Interviewer: The target is the thioredoxin-like protein CXXS1, from Magnoliopsida.

Target sequence: MARVVKIDSAESWNFYVSQAKNQNCPIVAHFTALWCIPSVFMNSFFEELAFNYKDALFLIVDVDEVKEVASQLEVKAMPTFLFLKDGNAMDKLVGANPDEIKKRVDGFVQSSRVVHIA

Starting minibinder sequence: SREPTEEEKGIIKRLLKDAKVLLKDIMGDEFDEYDIDPAKVKKAYFKKYKDKLAKHSEEFVKINEVYLNKAMEFVRRAAKGQELTLDILNQ

Structure prediction before any mutation:
């Protein structure tokens, strides 16, 4: 749970999105497919991001195993990284560029932090 | 050309695992990490994923073929006990 969670159904996707929303936790989701080989080689990089950004939930979705989620979110190009906050897709990055993905993850996670000192 | 760091060694192990999963998906029961025939693997990949690849540009398909070659080289080097580095993926 503290690392990358593989989504195995639309129900699992909805569960984690709802849970993250309730916890004010940002989501980074990697949409991958075995036929899209660059996306396969991003898996290990994505795991390292999850290790380094523990205050975000990192999800991985195989678009062929969970067609409903990819279709619902209109993920058509591969690989795609979606950035969700409060159940809403806030940003979308297409491509297998580690430096670009890291920059977007860092900015997204930082901007999602809310310090509630009351 | 440099010895990988401990962090890089961890990444290399994960990439090797991903490469083997990929090649096993493509070749099924014919997958043998000690006897990889690149022409046979490519033929199987393009046959299995013909419909998916046909929906994409020639550049996308070419990039996937380059990465498939890299996956095979990674697994072949590992099977021969040869040193693995991230430089294989940067070429």
């Amino acid at each position: 749970m503290a690392r990358v969670v593989k989504i195995d159904s639309a129900e699992s996707w909805n569960f984690y999105v709802s849970q993250a929303k309730n916890q004010n936790c940002p989501i980074v989701a990697h949409f991958t497919a075995l036929w899209c080989i660059p996306s396969v080689f991003m898996n290990s990089f994505f795991e390292e991001l999850a290790f380094n950004y523990k205050d975000a939930l990192f999800l991985i979705v195989d678009v062929d195993e969970v067609k409903e989620v990819a279709s619902q979110l209109e993920v058509k190009a591969m690989p795609t990284f979606l950035f969700l906050k409060d159940g809403n897709a806030m940003d979308k990055l297409v491509g297998a560029n580690p430096d670009e993905i890291k920059k977007r993850v860092d900015g997204f996670v930082q901007s999602s932090r809310v310090v509630h000192i009351a | 050309s440099r010895e990988p760091t401990e962090e890089e060694k961890g990444i290399i192990k994960r990439l090797l695992k991903d490469a083997k999963v990929l090649l096993k998906d493509i070749m099924g029961d014919e997958f043998d990490e000690y006897d990889i025939d690149p022409a046979k693997v490519k033929k199987a990949y393009f046959k299995k994923y013909k419909d998916k690849l046909a929906k994409h540009s020639e550049e996308f398909v070419k990039i996937n073929e380059v990465y498939l070659n890299k996956a095979m080289e990674f697994v072949r080097r590992a099977a021969k006990g040869q040193e693995l580095t991230l430089d294989i993926l940067n070429q």

Designer: Every structure and outcome here comes from a computational prediction, with nothing measured in an assay.

Interviewer: The first round pairs A19->G in the binder's first helix with A71->N in its third. What happens?

Designer: Predicted binding is weaker, so the starting design remains the incumbent. Both alanines rest against the target's F41. N71 still does, but G19 hardly reaches it, and the binder's L15 also loses that ring. Poorer nonpolar cover for F41 is a plausible cause, though neither mutation can be singled out.

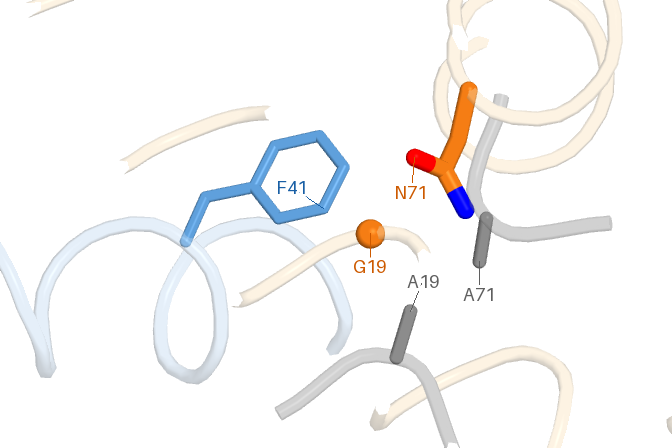
A71->N and A19->G near the target's F41, with old side chains in gray, new ones in orange and target residues in blue. The close-ups each come from a single predicted structure, whose polar contacts are dashed; the text counts only contacts that most of the models share.

Interviewer: What about R14->Q, in the first helix?

Designer: It underperforms in silico and is dropped. Arginine lies against the target's S44 and forms a salt bridge with its E48. Glutamine keeps the S44 contact but has no charge to offer the glutamate, which probably explains the decline.

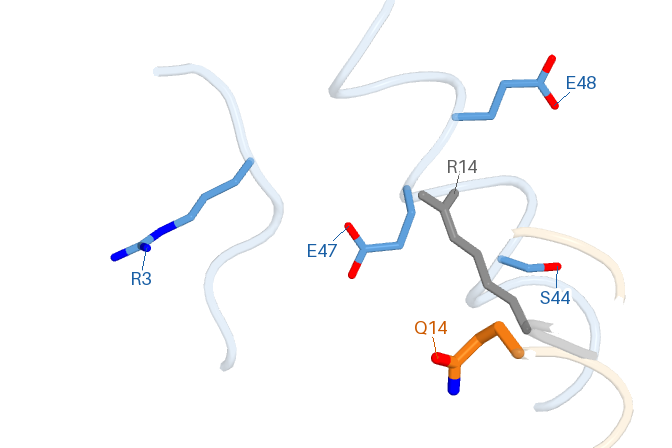
R14->Q with the target's S44, E47 and E48.

Interviewer: And L22->F, further along that helix?

Designer: Computed binding goes down, so leucine stays. Either side chain meets the target's I37, but with phenylalanine the binder's D25 loses the target's L34, and the binder's Y45 stops packing against the target's W35. The rigid ring may be nudging its neighbors out of place.

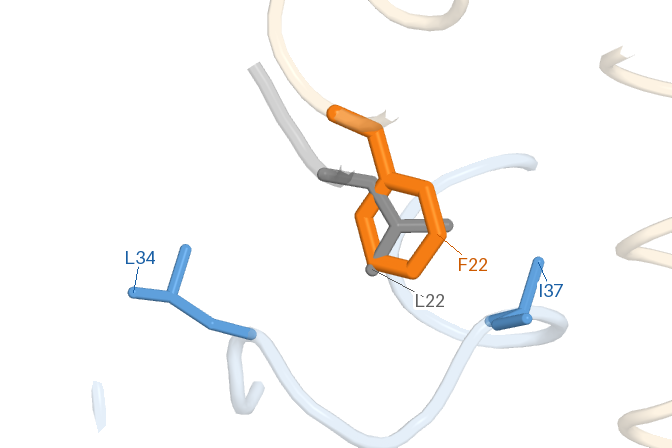
L22->F with the target's L34 and I37.

Interviewer: How does A19->L fare?

Designer: It outperforms the starting design in silico and becomes the incumbent. Like alanine, leucine sits against the target's F41, but its larger nonpolar side chain probably covers the ring more fully. Elsewhere, the binder's E7 gains a salt bridge to the target's K102, and the binder's L53 reaches the target's W35.

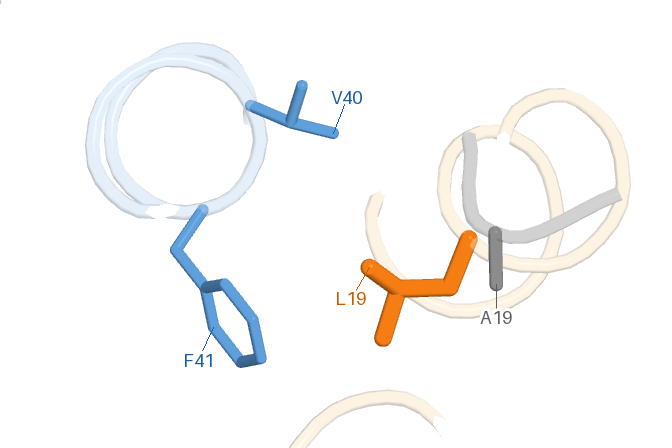
A19->L with the target's V40 and F41.

Interviewer: Next come Y45->W in the second helix and Y67->R in the third.

Designer: Together they weaken predicted binding, and both tyrosines stay. The binder's Y45 touches the target's W35 and I37 and hydrogen bonds to the W35 backbone. Tryptophan, lacking the hydroxyl, keeps only I37. R67 retains the tyrosine's contacts with the target's I37, P38 and F41, but brings a charge to that nonpolar patch. Either change could be responsible.

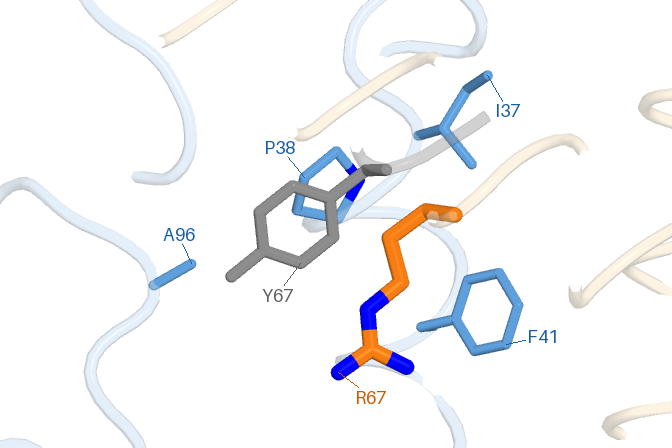
Y67->R with the target's I37, P38, F41 and A96.

Interviewer: What does K52->Y do in the second helix?

Designer: Computed binding is about level, and the incumbent stands. Lysine leans on the target's W35 and forms a salt bridge with its D64. Tyrosine touches both and hydrogen bonds to D64, apparently a fair exchange. The binder's E7 and L53 also lose the contacts they gained with A19->L, which suggests those are not the main source of that improvement.

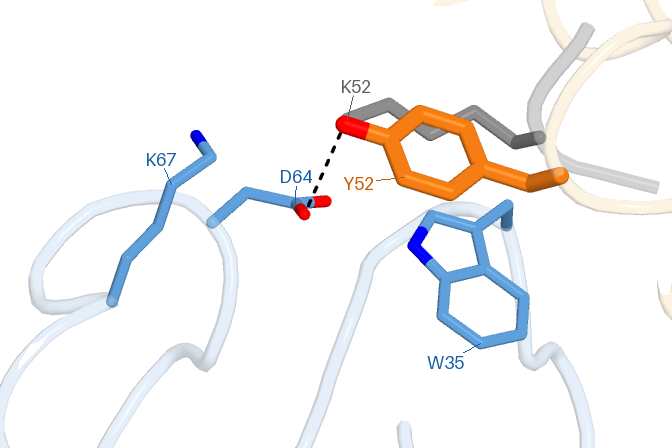
K52->Y with the target's W35, D64 and K67.

Interviewer: Take I11->Y in the first helix, along with H56->Q in the loop after the second.

Designer: That pair underperforms in silico and is set aside. I11 nestles against the target's S44, F45 and E48, whereas tyrosine misses F45. Q56 still touches the target's W35, although it has no ring to lay against it. Lost nonpolar contact with F45 could matter, but the two effects can't be separated.

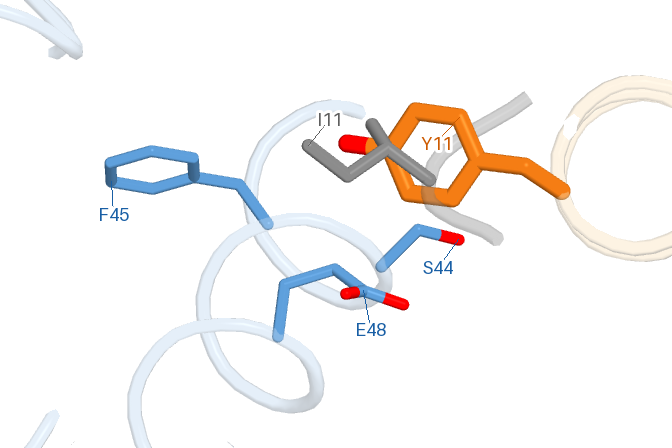
I11->Y with the target's S44, F45 and E48.

Interviewer: And D25->Y, in the first helix?

Designer: There is no real change in predicted binding, so aspartate stays. Both residues touch the target's L34. An aromatic ring might seem a better partner for leucine, but any benefit may be offset by small losses elsewhere, including the contact between the binder's L68 and the target's I37.

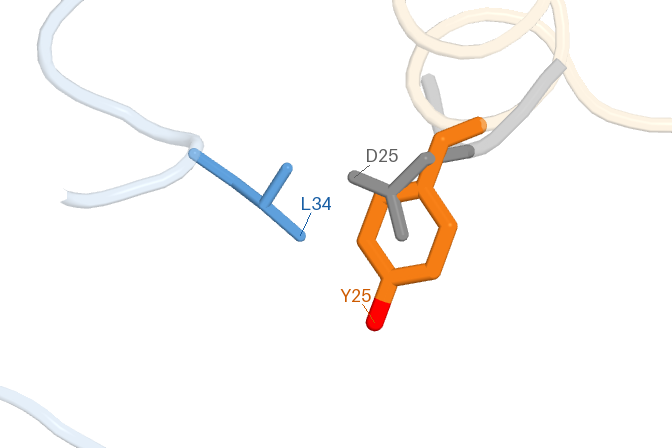
D25->Y with the target's L34.

Interviewer: What comes of Y49->R, in the second helix?

Designer: Computed binding falls sharply, and the mutation is discarded. Tyrosine and arginine both lie against the target's W35, so the contacts alone don't explain the drop. One inference is that the tryptophan needs a broad aromatic neighbor here, which a flexible, charged chain imitates poorly.

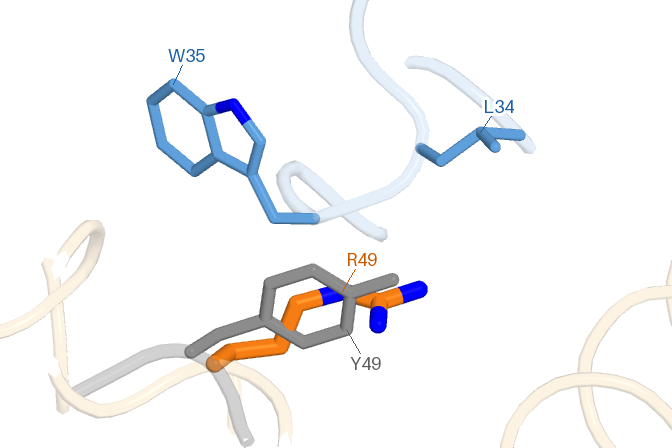
Y49->R with the target's L34 and W35.

Interviewer: Now D18->H in the first helix, with D35->N in a binder loop.

Designer: Predicted binding is stronger, and both go into the new incumbent. D18 only grazes the target's V40, N43 and S44. Histidine settles against N43, S44 and E47, hydrogen bonding to E47, and it removes a negative charge near that glutamate. The binder's residue 35 has no lasting contact with the target in either form. H18 is thus the more visible explanation, but its contribution is not isolated.

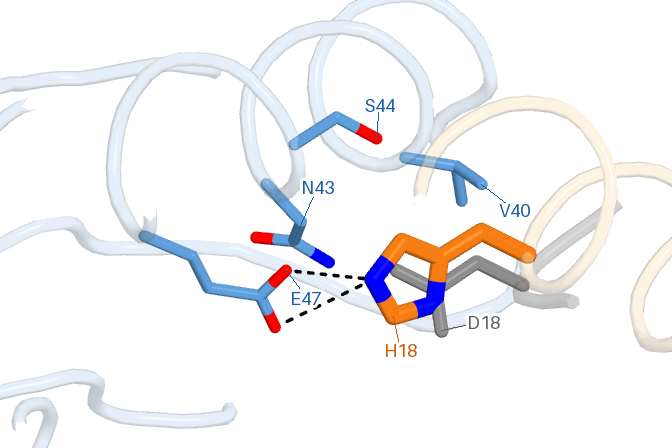
D18->H with the target's V40, N43, S44 and E47.

Interviewer: How about L15->D, in the first helix?

Designer: It underperforms in silico, so leucine is kept. Aspartate gives up leucine's contact with the target's F41 and hydrogen bonds to S44 instead. The binder's I11 and L86 also come away from the target's F45. The new bond seems poor compensation for putting a charge beside these aromatic rings.

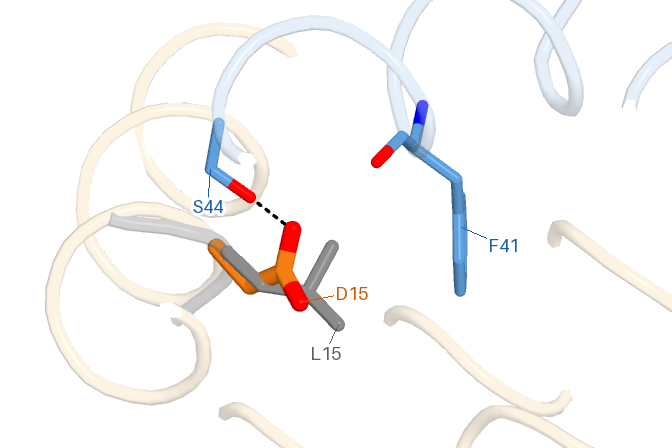
L15->D with the target's F41 and S44.

Interviewer: Back at binder position 14, what does R14->K give?

Designer: Essentially the same computed binding, and the incumbent keeps arginine. Lysine reproduces the packing against the target's S44 and E47 and the salt bridge to E48. Given the decline with glutamine, the positive charge appears to matter more than which side chain carries it.

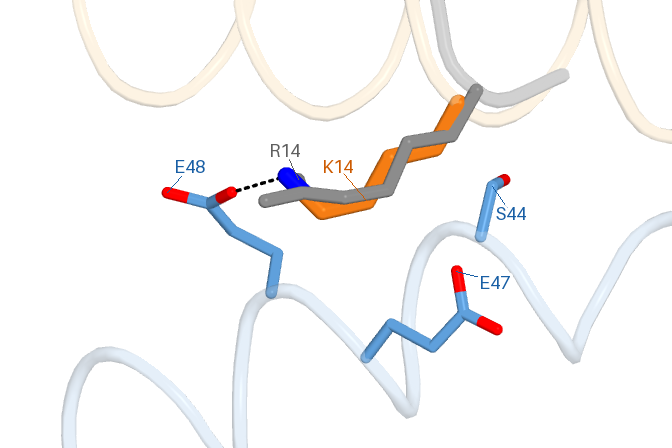
R14->K with the target's S44, E47 and E48.

Interviewer: And E7->D, near the start of that helix?

Designer: Predicted binding holds steady, and E7 stays. The shorter aspartate exchanges the salt bridge to the target's K102 for a hydrogen bond to its N52, while the binder's R14 gains a salt bridge to the target's E47. Both acids sit near the like charge of the target's E48, so this looks like an even trade among polar contacts.

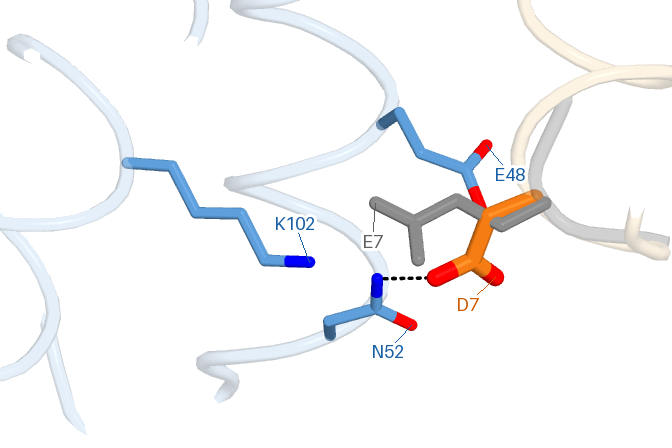
E7->D with the target's E48, N52 and K102.

Interviewer: What happens with L15->Q plus L68->N, the latter in the third helix?

Designer: Predicted binding is much weaker, so neither is carried forward. The leucines cover the target's F41 and I37, respectively. Their replacements still touch those residues and add hydrogen bonds to the target's backbone, Q15 at F41 and N68 at W35 and I37. However, the binder shifts position and its I11 loses the target's F45. Making both nonpolar sites polar may cost more than the added bonds return.

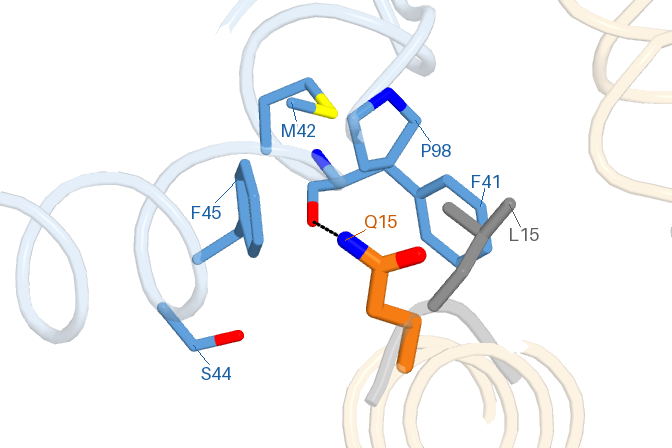
L15->Q with the target's F41, M42, S44 and F45, the old binder overlaid on the new pose.

Interviewer: What about G10->R, in the first helix?

Designer: Computed binding goes up, making this the incumbent. Glycine has no consistent contact with the target. Arginine reaches out to form a salt bridge with the target's E48 and lie against its F51, which likely helps by extending the interface. Replacing glycine may also steady the helix.

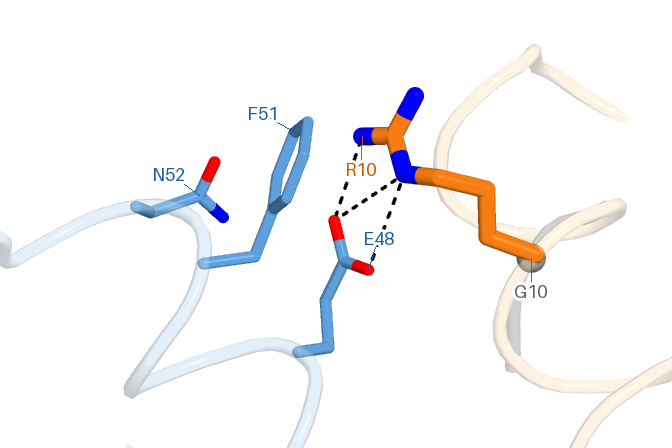
G10->R with the target's E48, F51 and N52.

Interviewer: And R10->H on that design?

Designer: The two perform about equally in silico, so arginine remains. Histidine also rests on the target's F51 and meets E48 with a hydrogen bond in place of the salt bridge. Reaching both residues seems to count for more here than carrying a full charge.

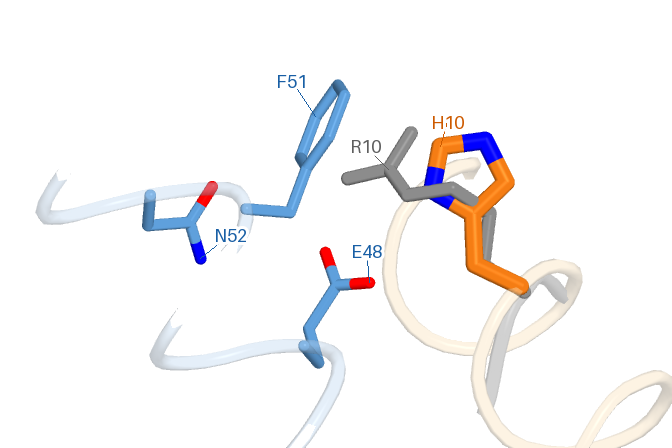
R10->H with the target's E48, F51 and N52.

Interviewer: How do L15->Y and L19->I do together?

Designer: They underperform by a wide margin in silico, and both leucines stay. Y15 keeps the contacts with the target's F41 and S44, and I19 still meets F41. Further off, the binder's E7 loses its salt bridge to the target's K102, and the binder's I11 loses a backbone hydrogen bond to S44. These changes hardly explain so large a drop. Tyrosine's bulk or isoleucine's branching near the backbone could spoil the fit, but neither is isolated.

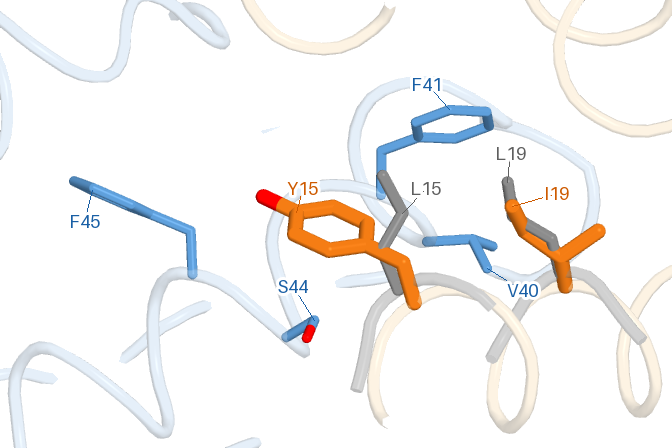
L15->Y and L19->I with the target's V40, F41, S44 and F45.

Interviewer: Which design comes out best overall?

Designer: The one carrying G10->R, D18->H, A19->L and D35->N. Its predicted binding is far stronger than the starting design's, and its interface is modelled with confidence.

Final sequence: SREPTEEEKRIIKRLLKHLKVLLKDIMGDEFDEYNIDPAKVKKAYFKKYKDKLAKHSEEFVKINEVYLNKAMEFVRRAAKGQELTLDILNQ

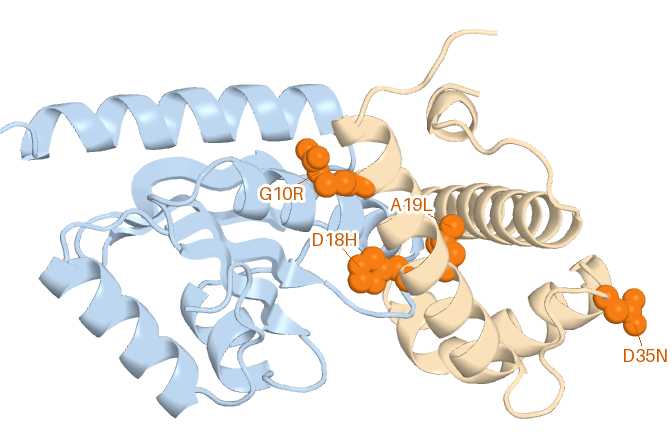
The final complex, with the target in pale blue, the binder in pale orange and side chains that differ from the start as orange spheres.

Interviewer: So what does this target want from a binder?

Designer: The predictions favor close nonpolar cover for the target's I37, F41 and F45. Leucines at binder positions 15, 19, 22 and 68 supply much of it, alongside I11, Y67, A71, L86 and L89. Around the target's W35, they favor keeping the binder's aromatic residues, above all Y49, with F60 alongside and Y45 bonding to the target's backbone.

For the target's acidic E47 and E48, they favor a positive charge at binder position 14 and arginine or histidine at 10, where it also reaches the target's F51. Histidine at 18 looks useful too, though it only appears together with D35->N. Binder positions 7, 25 and 52 tolerate the alternatives tried.

The predictions argue against arginine at binder position 49, phenylalanine at 22, aspartate at 15 and removing the charge at 14. The paired mutations also suggest caution with polar or bulkier replacements in the nonpolar patch, even when they keep the same partners or add hydrogen bonds.